Engineer: The target is arsenate reductase from Flammeovirgaceae, possibly a single domain of it, and the binder is a 73-residue minibinder.

Target sequence: MKNEILFVYNSNKHEDKKALGYVKTMQHHKVKEFDVQKDIFTELQLLEIAQKLGASPEILMDKTSDIFKQNFKGKDLSTSDIPTVLRENTDLISTPILIYHDRAKILASGYELIKDDMDEKHIKVKDSVSDGEK

Starting binder: SVEEVRRENRERILILTKQAQRILRAKGFSVKSGDPDGEINEELMKEMVPEAFEDYQEAKAALEKLEAEAKNQ

Modelled complex:
Amino acid sequence: MKNEILFVYNSNKHEDKKALGYVKTMQHHKVKEFDVQKDIFTELQLLEIAQKLGASPEILMDKTSDIFKQNFKGKDLSTSDIPTVLRENTDLISTPILIYHDRAKILASGYELIKDDMDEKHIKVKDSVSDGEK
Amino acid sequence: SVEEVRRENRERILILTKQAQRILRAKGFSVKSGDPDGEINEELMKEMVPEAFEDYQEAKAALEKLEAEAKNQ
């Protein structure tokens, strides 16, 4: 729990599994994995994740997914129904999600994490000292 | 634009090779100082850092496609 990243992913999605590989290469953190295909979030857990994302539970619905487009596009769902719908349709969940302490982020790719880490630490020095990092 | 795509893929190669070198060193491999602009043992990268190798190979393929298209113009 202390320096622990909770990584929520869908093992049916190649890009999620690749992103998990990237997260595991990050130093100074332990990675706890949560595969939505193996375990089921409670409704309270989903609401907590949405709160950490700073958004309503709708953010957890992946509107780019085939299941959303086929089964939920244009459907009028109340906010209170969304946790149940997500639990019943795991491919609908916006994955991967990186959760650290009181914050969460839905990732576009694992590469995004590596680039952001380098940009925060090395933006102005990276190209000038690339040979010196060894 | 074509130049923007070229720059993004070159940057991706640099970042991915640098990250792979860091990972290989952490795993105990001797990684000599070299040109960080994409000089890496690809066979070792594929075997030891397969997720990064996948993205790296995609970026290289994108650059090769752009180069091939430029020659056909």
């Amino acid at each position: 729990m202390k320096n622990e990243i909770l990584f929520v992913y869908n093992s049916n999605k190649h890009e999620d599994k690749k992103a998990l590989g990237y997260v595991k290469t990050m130093q100074h953190h332990k990675v706890k994995e949560f595969d939505v295909q193996k375990d089921i979030f409670t409704e309270l857990q989903l609401l907590e994740i949405a709160q950490k994302l700073g958004a309503s539970p709708e953010i957890l619905m992946d509107k780019t997914s085939d299941i959303f487009k086929q089964n939920f596009k244009g459907k009028d769902l109340s906010t209170s129904d969304i946790p149940t719908v997500l639990r019943e349709n795991t491919d609908l969940i916006s994955t991967p999600i990186l959760i650290y302490h009181d914050r969460a982020k839905i990732l576009a790719s694992g590469y995004e994490l590596i680039k952001d880490d380098m940009d925060e630490k090395h933006i102005k020095v990276k190209d000038s000292v690339s040979d010196g990092e060894k | 634009s074509v130049e923007e795509v070229r720059r993004e893929n070159r940057e991706r190669i640099l970042i991915l090779t640098k990250q792979a070198q860091r990972i290989l060193r952490a795993k105990g491999f001797s990684v000599k100082s070299g040109d960080p602009d994409g000089e890496i043992n690809e066979e070792l990268m594929k075997e030891m850092v397969p997720e990064a190798f996948e993205d790296y190979q995609e970026a290289k393929a994108a650059l090769e496609k752009l180069e091939a298209e430029a020659k056909n113009q």

Which site are we looking at?

Analyst: A helical surface of the target, made up of His14, Glu15, Lys18, Gly21, Tyr22 and Thr25, together with Tyr111, Ile114, Lys115, Asp117, Met118 and Asp119. Every structure and binding outcome here is computed rather than measured. The starting binder has no reliably predicted position on the target.

Engineer: What does Arg25Gln/Lys32Asp do, in the binder's first helix and a loop?

Analyst: It is predicted to destabilize the complex. The pair removes two positive charges and adds a negative one, but neither version docks convincingly, so contacts cannot explain the result.

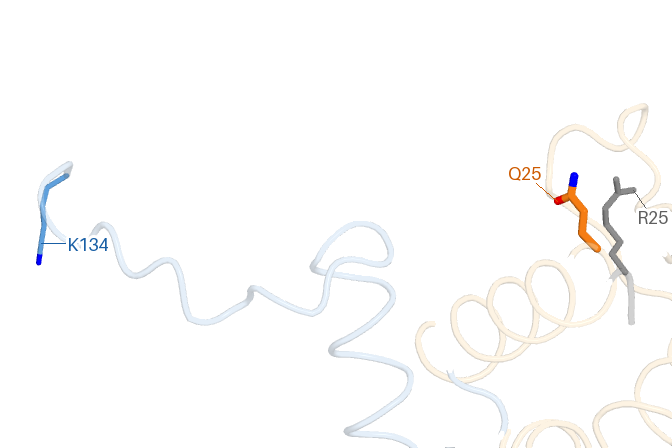
Arg25Gln is shown with target Lys134, with the old side chain in gray, the new one in orange and the target in blue. These views use one predicted model apiece and draw its polar contacts as dashes; some don't hold up in repeat predictions, and the text doesn't count them.

Engineer: And Ile15Leu/Arg25Ser, both in the first helix?

Analyst: The modelled interface deteriorates relative to the start. One change reshapes a hydrophobic side chain and the other swaps a long cation for a small polar group. Placement remains uncertain, leaving the cause open.

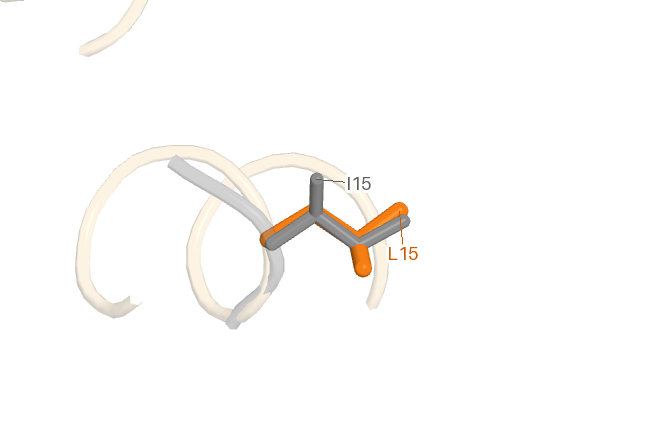
Ile15Leu is shown, with no target residue near enough to draw.

Engineer: What about Lys18Met alone, on the same binder helix?

Analyst: This is also predicted to destabilize the complex. Methionine keeps much of lysine's length without its charge, but there is no dependable pose to interpret.

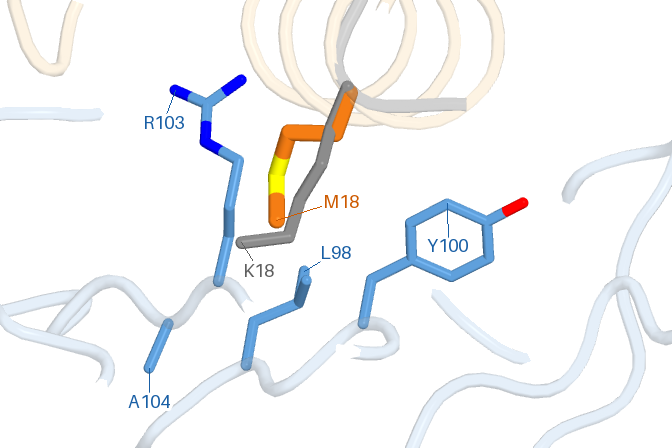
Lys18Met is shown with target Leu98, Tyr100, Arg103 and Ala104.

Engineer: How does Glu11Lys/Leu16Lys fare?

Analyst: The modelled interface deteriorates. The first helix becomes more positive and loses a hydrophobic side chain. With the docking still unresolved, I can blame neither change in particular.

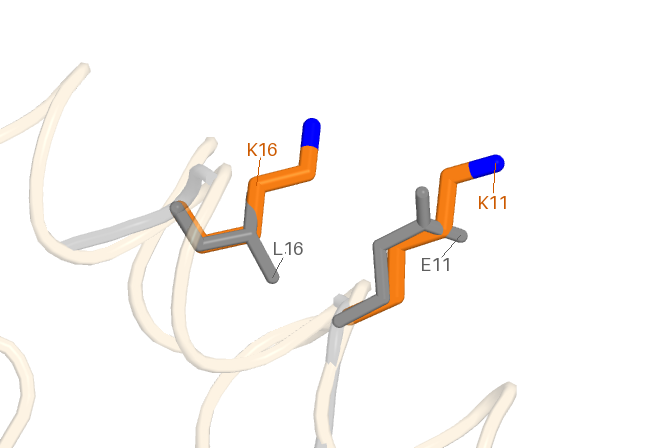
Glu11Lys/Leu16Lys is shown, with no target residue in drawing range.

Engineer: Suppose the design takes Pro36Arg/Glu51Lys, in a loop and the third helix?

Analyst: That pair is predicted to destabilize the complex. It again makes the binder more positive and gives no trustworthy contacts to reason from. The start remains the best design so far.

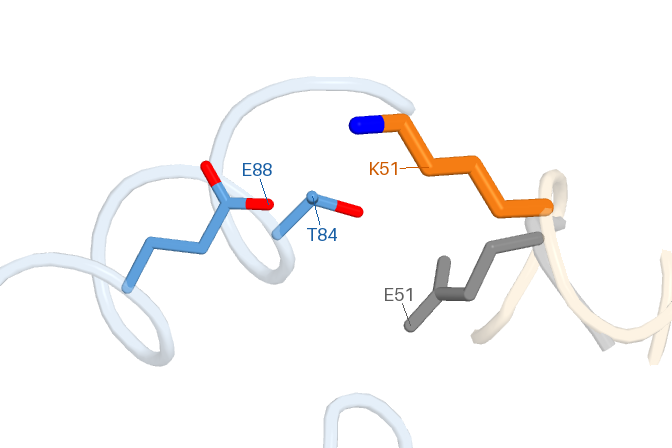
Glu51Lys is shown with target Thr84 and Glu88.

Engineer: What happens with Glu51Phe?

Analyst: Predicted stability is about the same, so the change is not kept. The binder does now take a defined position, with the new ring against target Lys18, Gly21, Tyr22 and Thr25, but those contacts bring no clear advantage here.

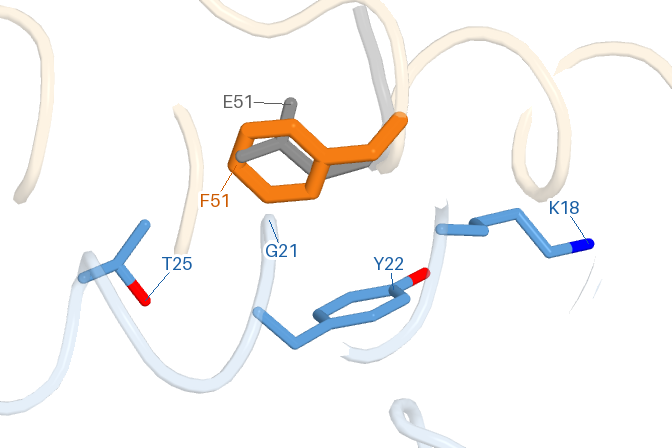
Glu51Phe is shown with target Lys18, Gly21, Tyr22 and Thr25.

Engineer: And Gln19Tyr/Pro36Asn, in the first helix and a loop?

Analyst: The modelled interface improves greatly, making this the best design so far. Where the start had no settled pose, binder Tyr19 now rests against target Tyr22, Thr25 and Ile114 and hydrogen-bonds to Thr25. Tyrosine offers both a broad ring for packing and a polar hydroxyl. Binder Asn36 makes no lasting target contact, so the tyrosine is the likelier cause, though replacing a proline could matter indirectly. Both changes carry forward.

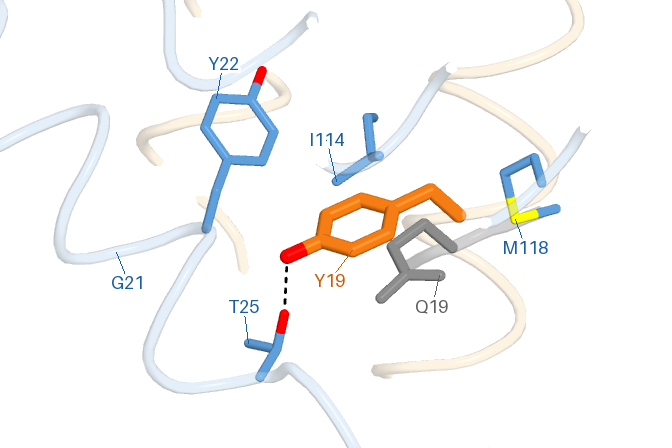
Gln19Tyr is shown with target Gly21, Tyr22, Thr25, Ile114 and Met118.

Engineer: What does Glu51Phe do on that background?

Analyst: Here it is predicted to stabilize the complex, and it is kept. Binder Glu51 lies against target Lys18, Gly21 and Tyr22, with a backbone hydrogen bond to Tyr22. Phenylalanine loses that bond but keeps those neighbours, and a ring plausibly covers the surface over a glycine better than a carboxylate does. Binder Arg22 also stops sitting near the like charge of target Lys121. The earlier neutral result suggests that this ring's value depends on the rest of the interface.

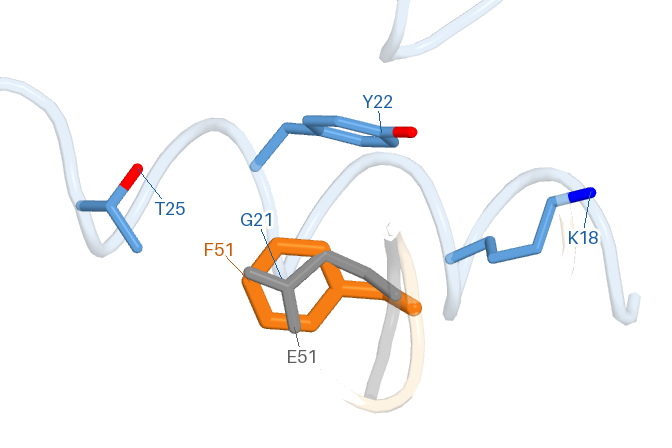
Glu51Phe is shown beside target Lys18, Gly21, Tyr22 and Thr25.

Engineer: How about Lys18Arg/Asn41Asp, in the binder's first helix and a loop?

Analyst: The modelled interface improves, and both changes join the best design so far. Binder Lys18 only grazes target Met118, whereas arginine lies against it and hydrogen-bonds to its backbone. The longer side chain and its guanidinium group may explain the gain. Binder Asp41 has no persistent target contact, but its contribution is not isolated.

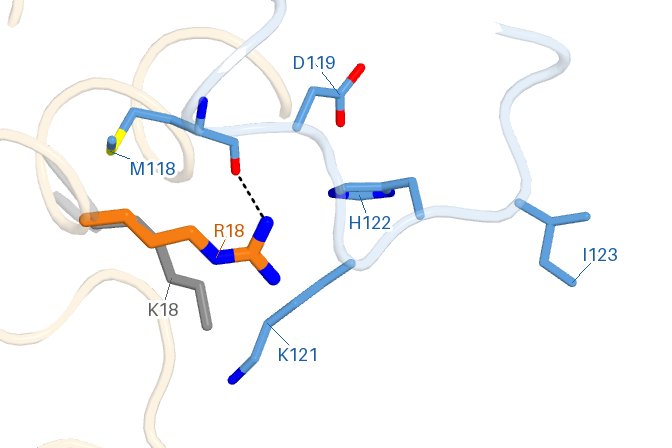
Lys18Arg is shown with target Met118, Asp119, Lys121, His122 and Ile123.

Engineer: What comes of Leu16Tyr in the first helix?

Analyst: It is predicted to destabilize the complex. Leucine sits against target Tyr22 and Tyr111, and tyrosine keeps both while also reaching Ile114. The wider contact does not explain a loss; perhaps this space suits a compact aliphatic side chain better than a rigid ring.

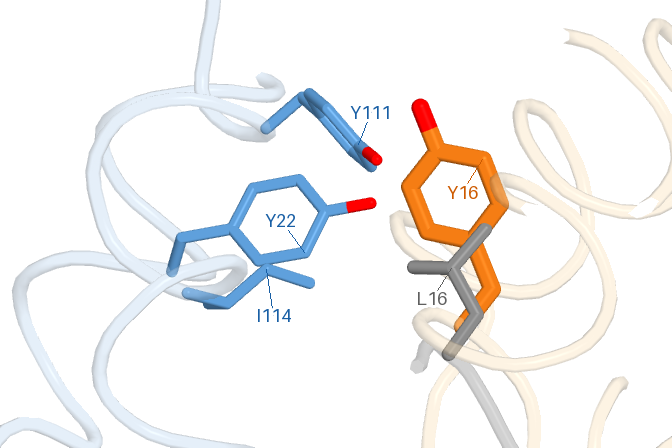
Leu16Tyr is shown with target Tyr22, Tyr111 and Ile114.

Engineer: And Glu54Ala, in the third helix?

Analyst: The modelled interface deteriorates. Binder Glu54 nestles against target His14 and Lys18, forming a hydrogen bond with the first and a salt bridge with the second. Alanine merely brushes that lysine. Losing those polar bonds apparently outweighs any relief from removing a negative charge near target Glu15.

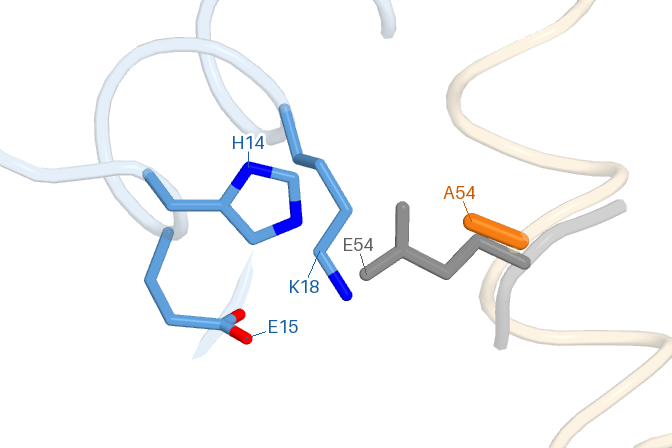
Glu54Ala is shown with target His14, Glu15 and Lys18.

Engineer: What does Arg12Lys do in the first helix?

Analyst: It leaves predicted stability essentially unchanged. Either long, positive side chain can lean on target Tyr111. Binder Ile15 loses its contact with target Ile114 at no evident cost, and the arginine stays.

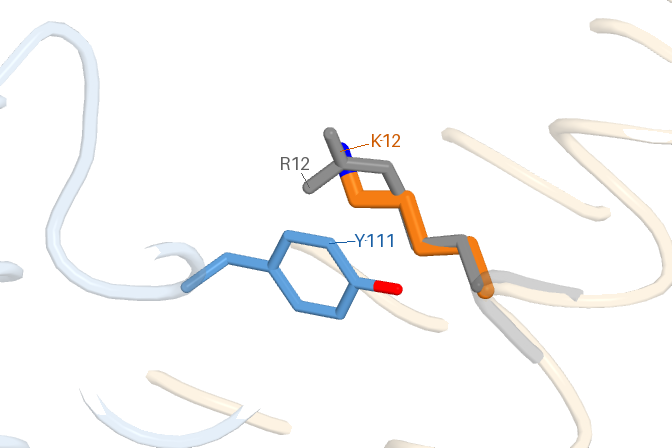
Arg12Lys is shown with target Tyr111.

Engineer: How does Leu16Phe/Arg18Leu fare, on that same helix?

Analyst: The modelled interface deteriorates sharply. Binder Phe16 still meets target Tyr22 and Tyr111, but binder Leu18 hardly reaches target Met118, and the hydrogen bond to that backbone is gone. The binder shifts, bringing its Glu11 into a salt bridge with target Lys115 and its Arg22 near the positive target Lys121. Both the lost arginine and the bulkier ring could contribute, and this design cannot separate them.

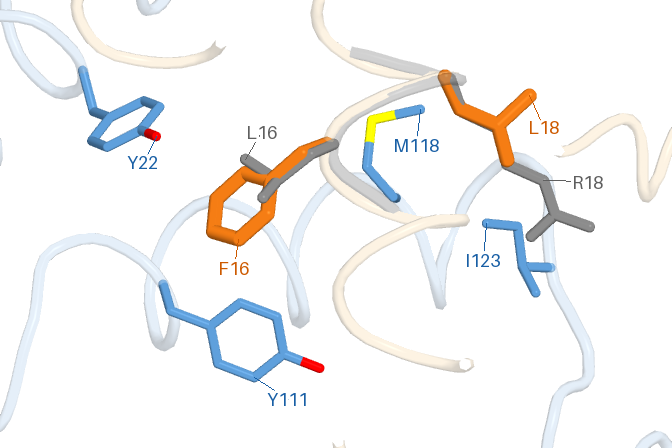
Leu16Phe/Arg18Leu is shown with target Tyr22, Tyr111, Met118 and Ile123.

Engineer: What about Ile23Gln, further along the first helix?

Analyst: The modelled interface holds about level, and the change is not adopted. Glutamine touches target Thr25 as isoleucine does, suggesting that this contact does not require a hydrophobic residue.

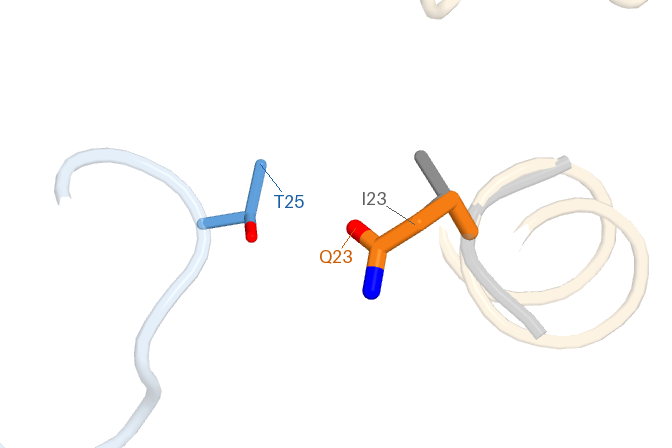
Ile23Gln is shown with target Thr25.

Engineer: And Arg12Lys/Asp37Glu, in the first helix and a loop?

Analyst: Predicted stability is much the same, so neither is kept. Both preserve charge: binder Lys12 still meets target Tyr111, and neither loop acid engages the target consistently. Elsewhere, binder Arg18 gains contact with target His122, binder Arg22 approaches the like-charged target Lys121, and binder Ile15 parts from target Ile114. These differences may be small or may cancel.

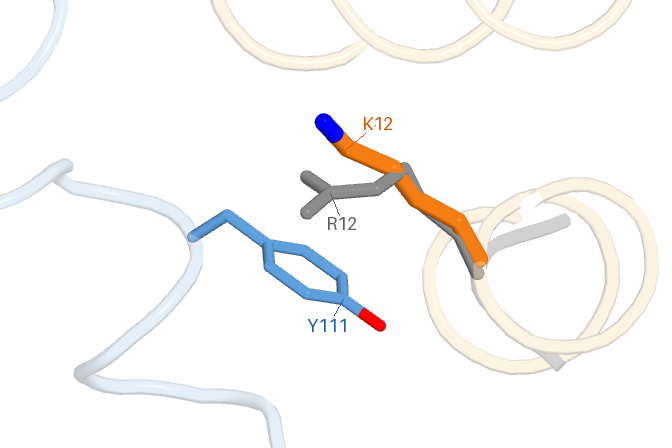
Arg12Lys is shown beside target Tyr111.

Engineer: What happens with Thr17Val?

Analyst: The modelled interface is neither better nor worse to any clear degree, and threonine stays. A methyl replaces a hydroxyl in the first helix, probably to little effect because neither residue maintains contact with the target.

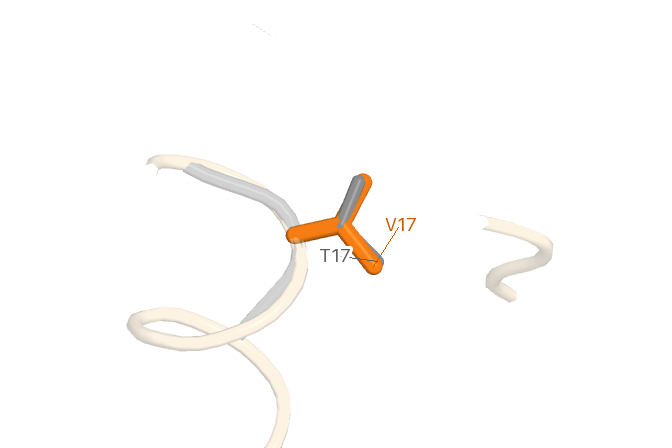
Thr17Val is shown, with no target residue close enough to include.

Engineer: How about Glu54Leu in the third helix?

Analyst: It is predicted to destabilize the complex severely, and the binder can no longer be placed with confidence. Leucine's side chain cannot reproduce glutamate's bonds to target His14 and Lys18. Since alanine also loses ground, the position seems to need polar partnering, for which hydrophobic bulk is no substitute.

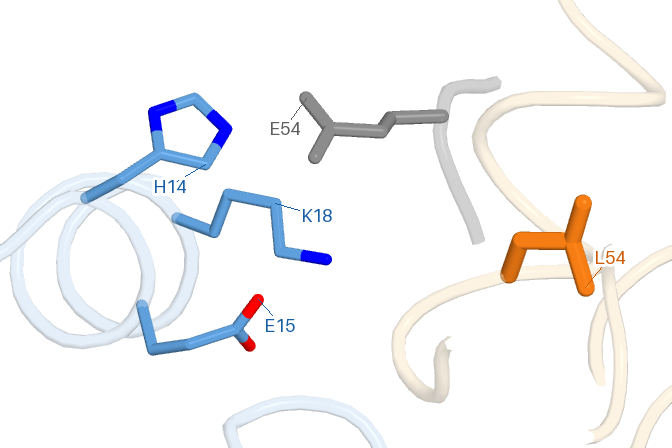
Glu54Leu is shown with target His14, Glu15 and Lys18.

Engineer: Which design is best overall?

Analyst: The one carrying Lys18Arg/Gln19Tyr/Pro36Asn/Asn41Asp/Glu51Phe. Its modelled interface is confident and greatly improved over the start.

Its sequence is: SVEEVRRENRERILILTRYAQRILRAKGFSVKSGDNDGEIDEELMKEMVPFAFEDYQEAKAALEKLEAEAKNQ

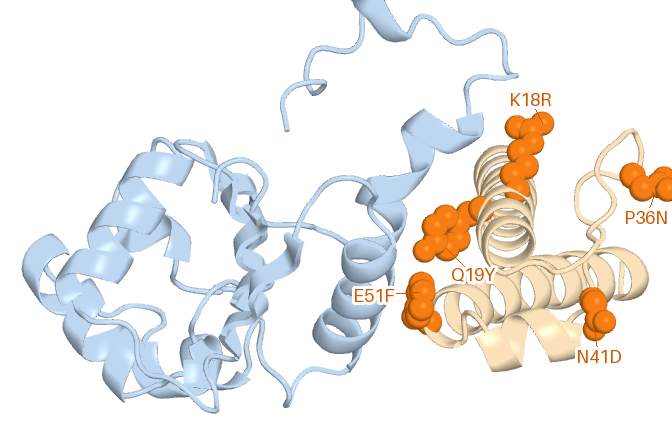
The whole final complex is shown with the target in pale blue, the binder in pale orange and the side chains that differ from the start as orange spheres.

Engineer: So what does this target want from a binder?

Analyst: The predictions favor a hydrophobic centre with polar bonds around it, supplied by the binder's first and third helices. On the first, they favor Tyr19, which packs among target Tyr22, Ile114 and Met118 and hydrogen-bonds to Thr25. Beside it, aliphatic Ile15 covers target Tyr111, Ile114, Lys115 and Met118, while Leu16 fits against target Tyr22 and Tyr111. Binder Arg18 bonds to the backbone of target Met118, and binder Arg22 pairs with target Asp117, though no change tests that salt bridge.

On the third helix, they favor an aromatic Phe51 over target Gly21 and Tyr22, once the rest of the binder is seated. They also favor an acidic Glu54 facing target His14 and Lys18, with binder Asp55 bridging to the same lysine.

The binder appears to tolerate lysine at 12, valine at 17 and glutamine at 23, without gain. The predictions argue against tyrosine at 16, against combining phenylalanine there with leucine at 18, and against trading the glutamate at 54 for a nonpolar side chain.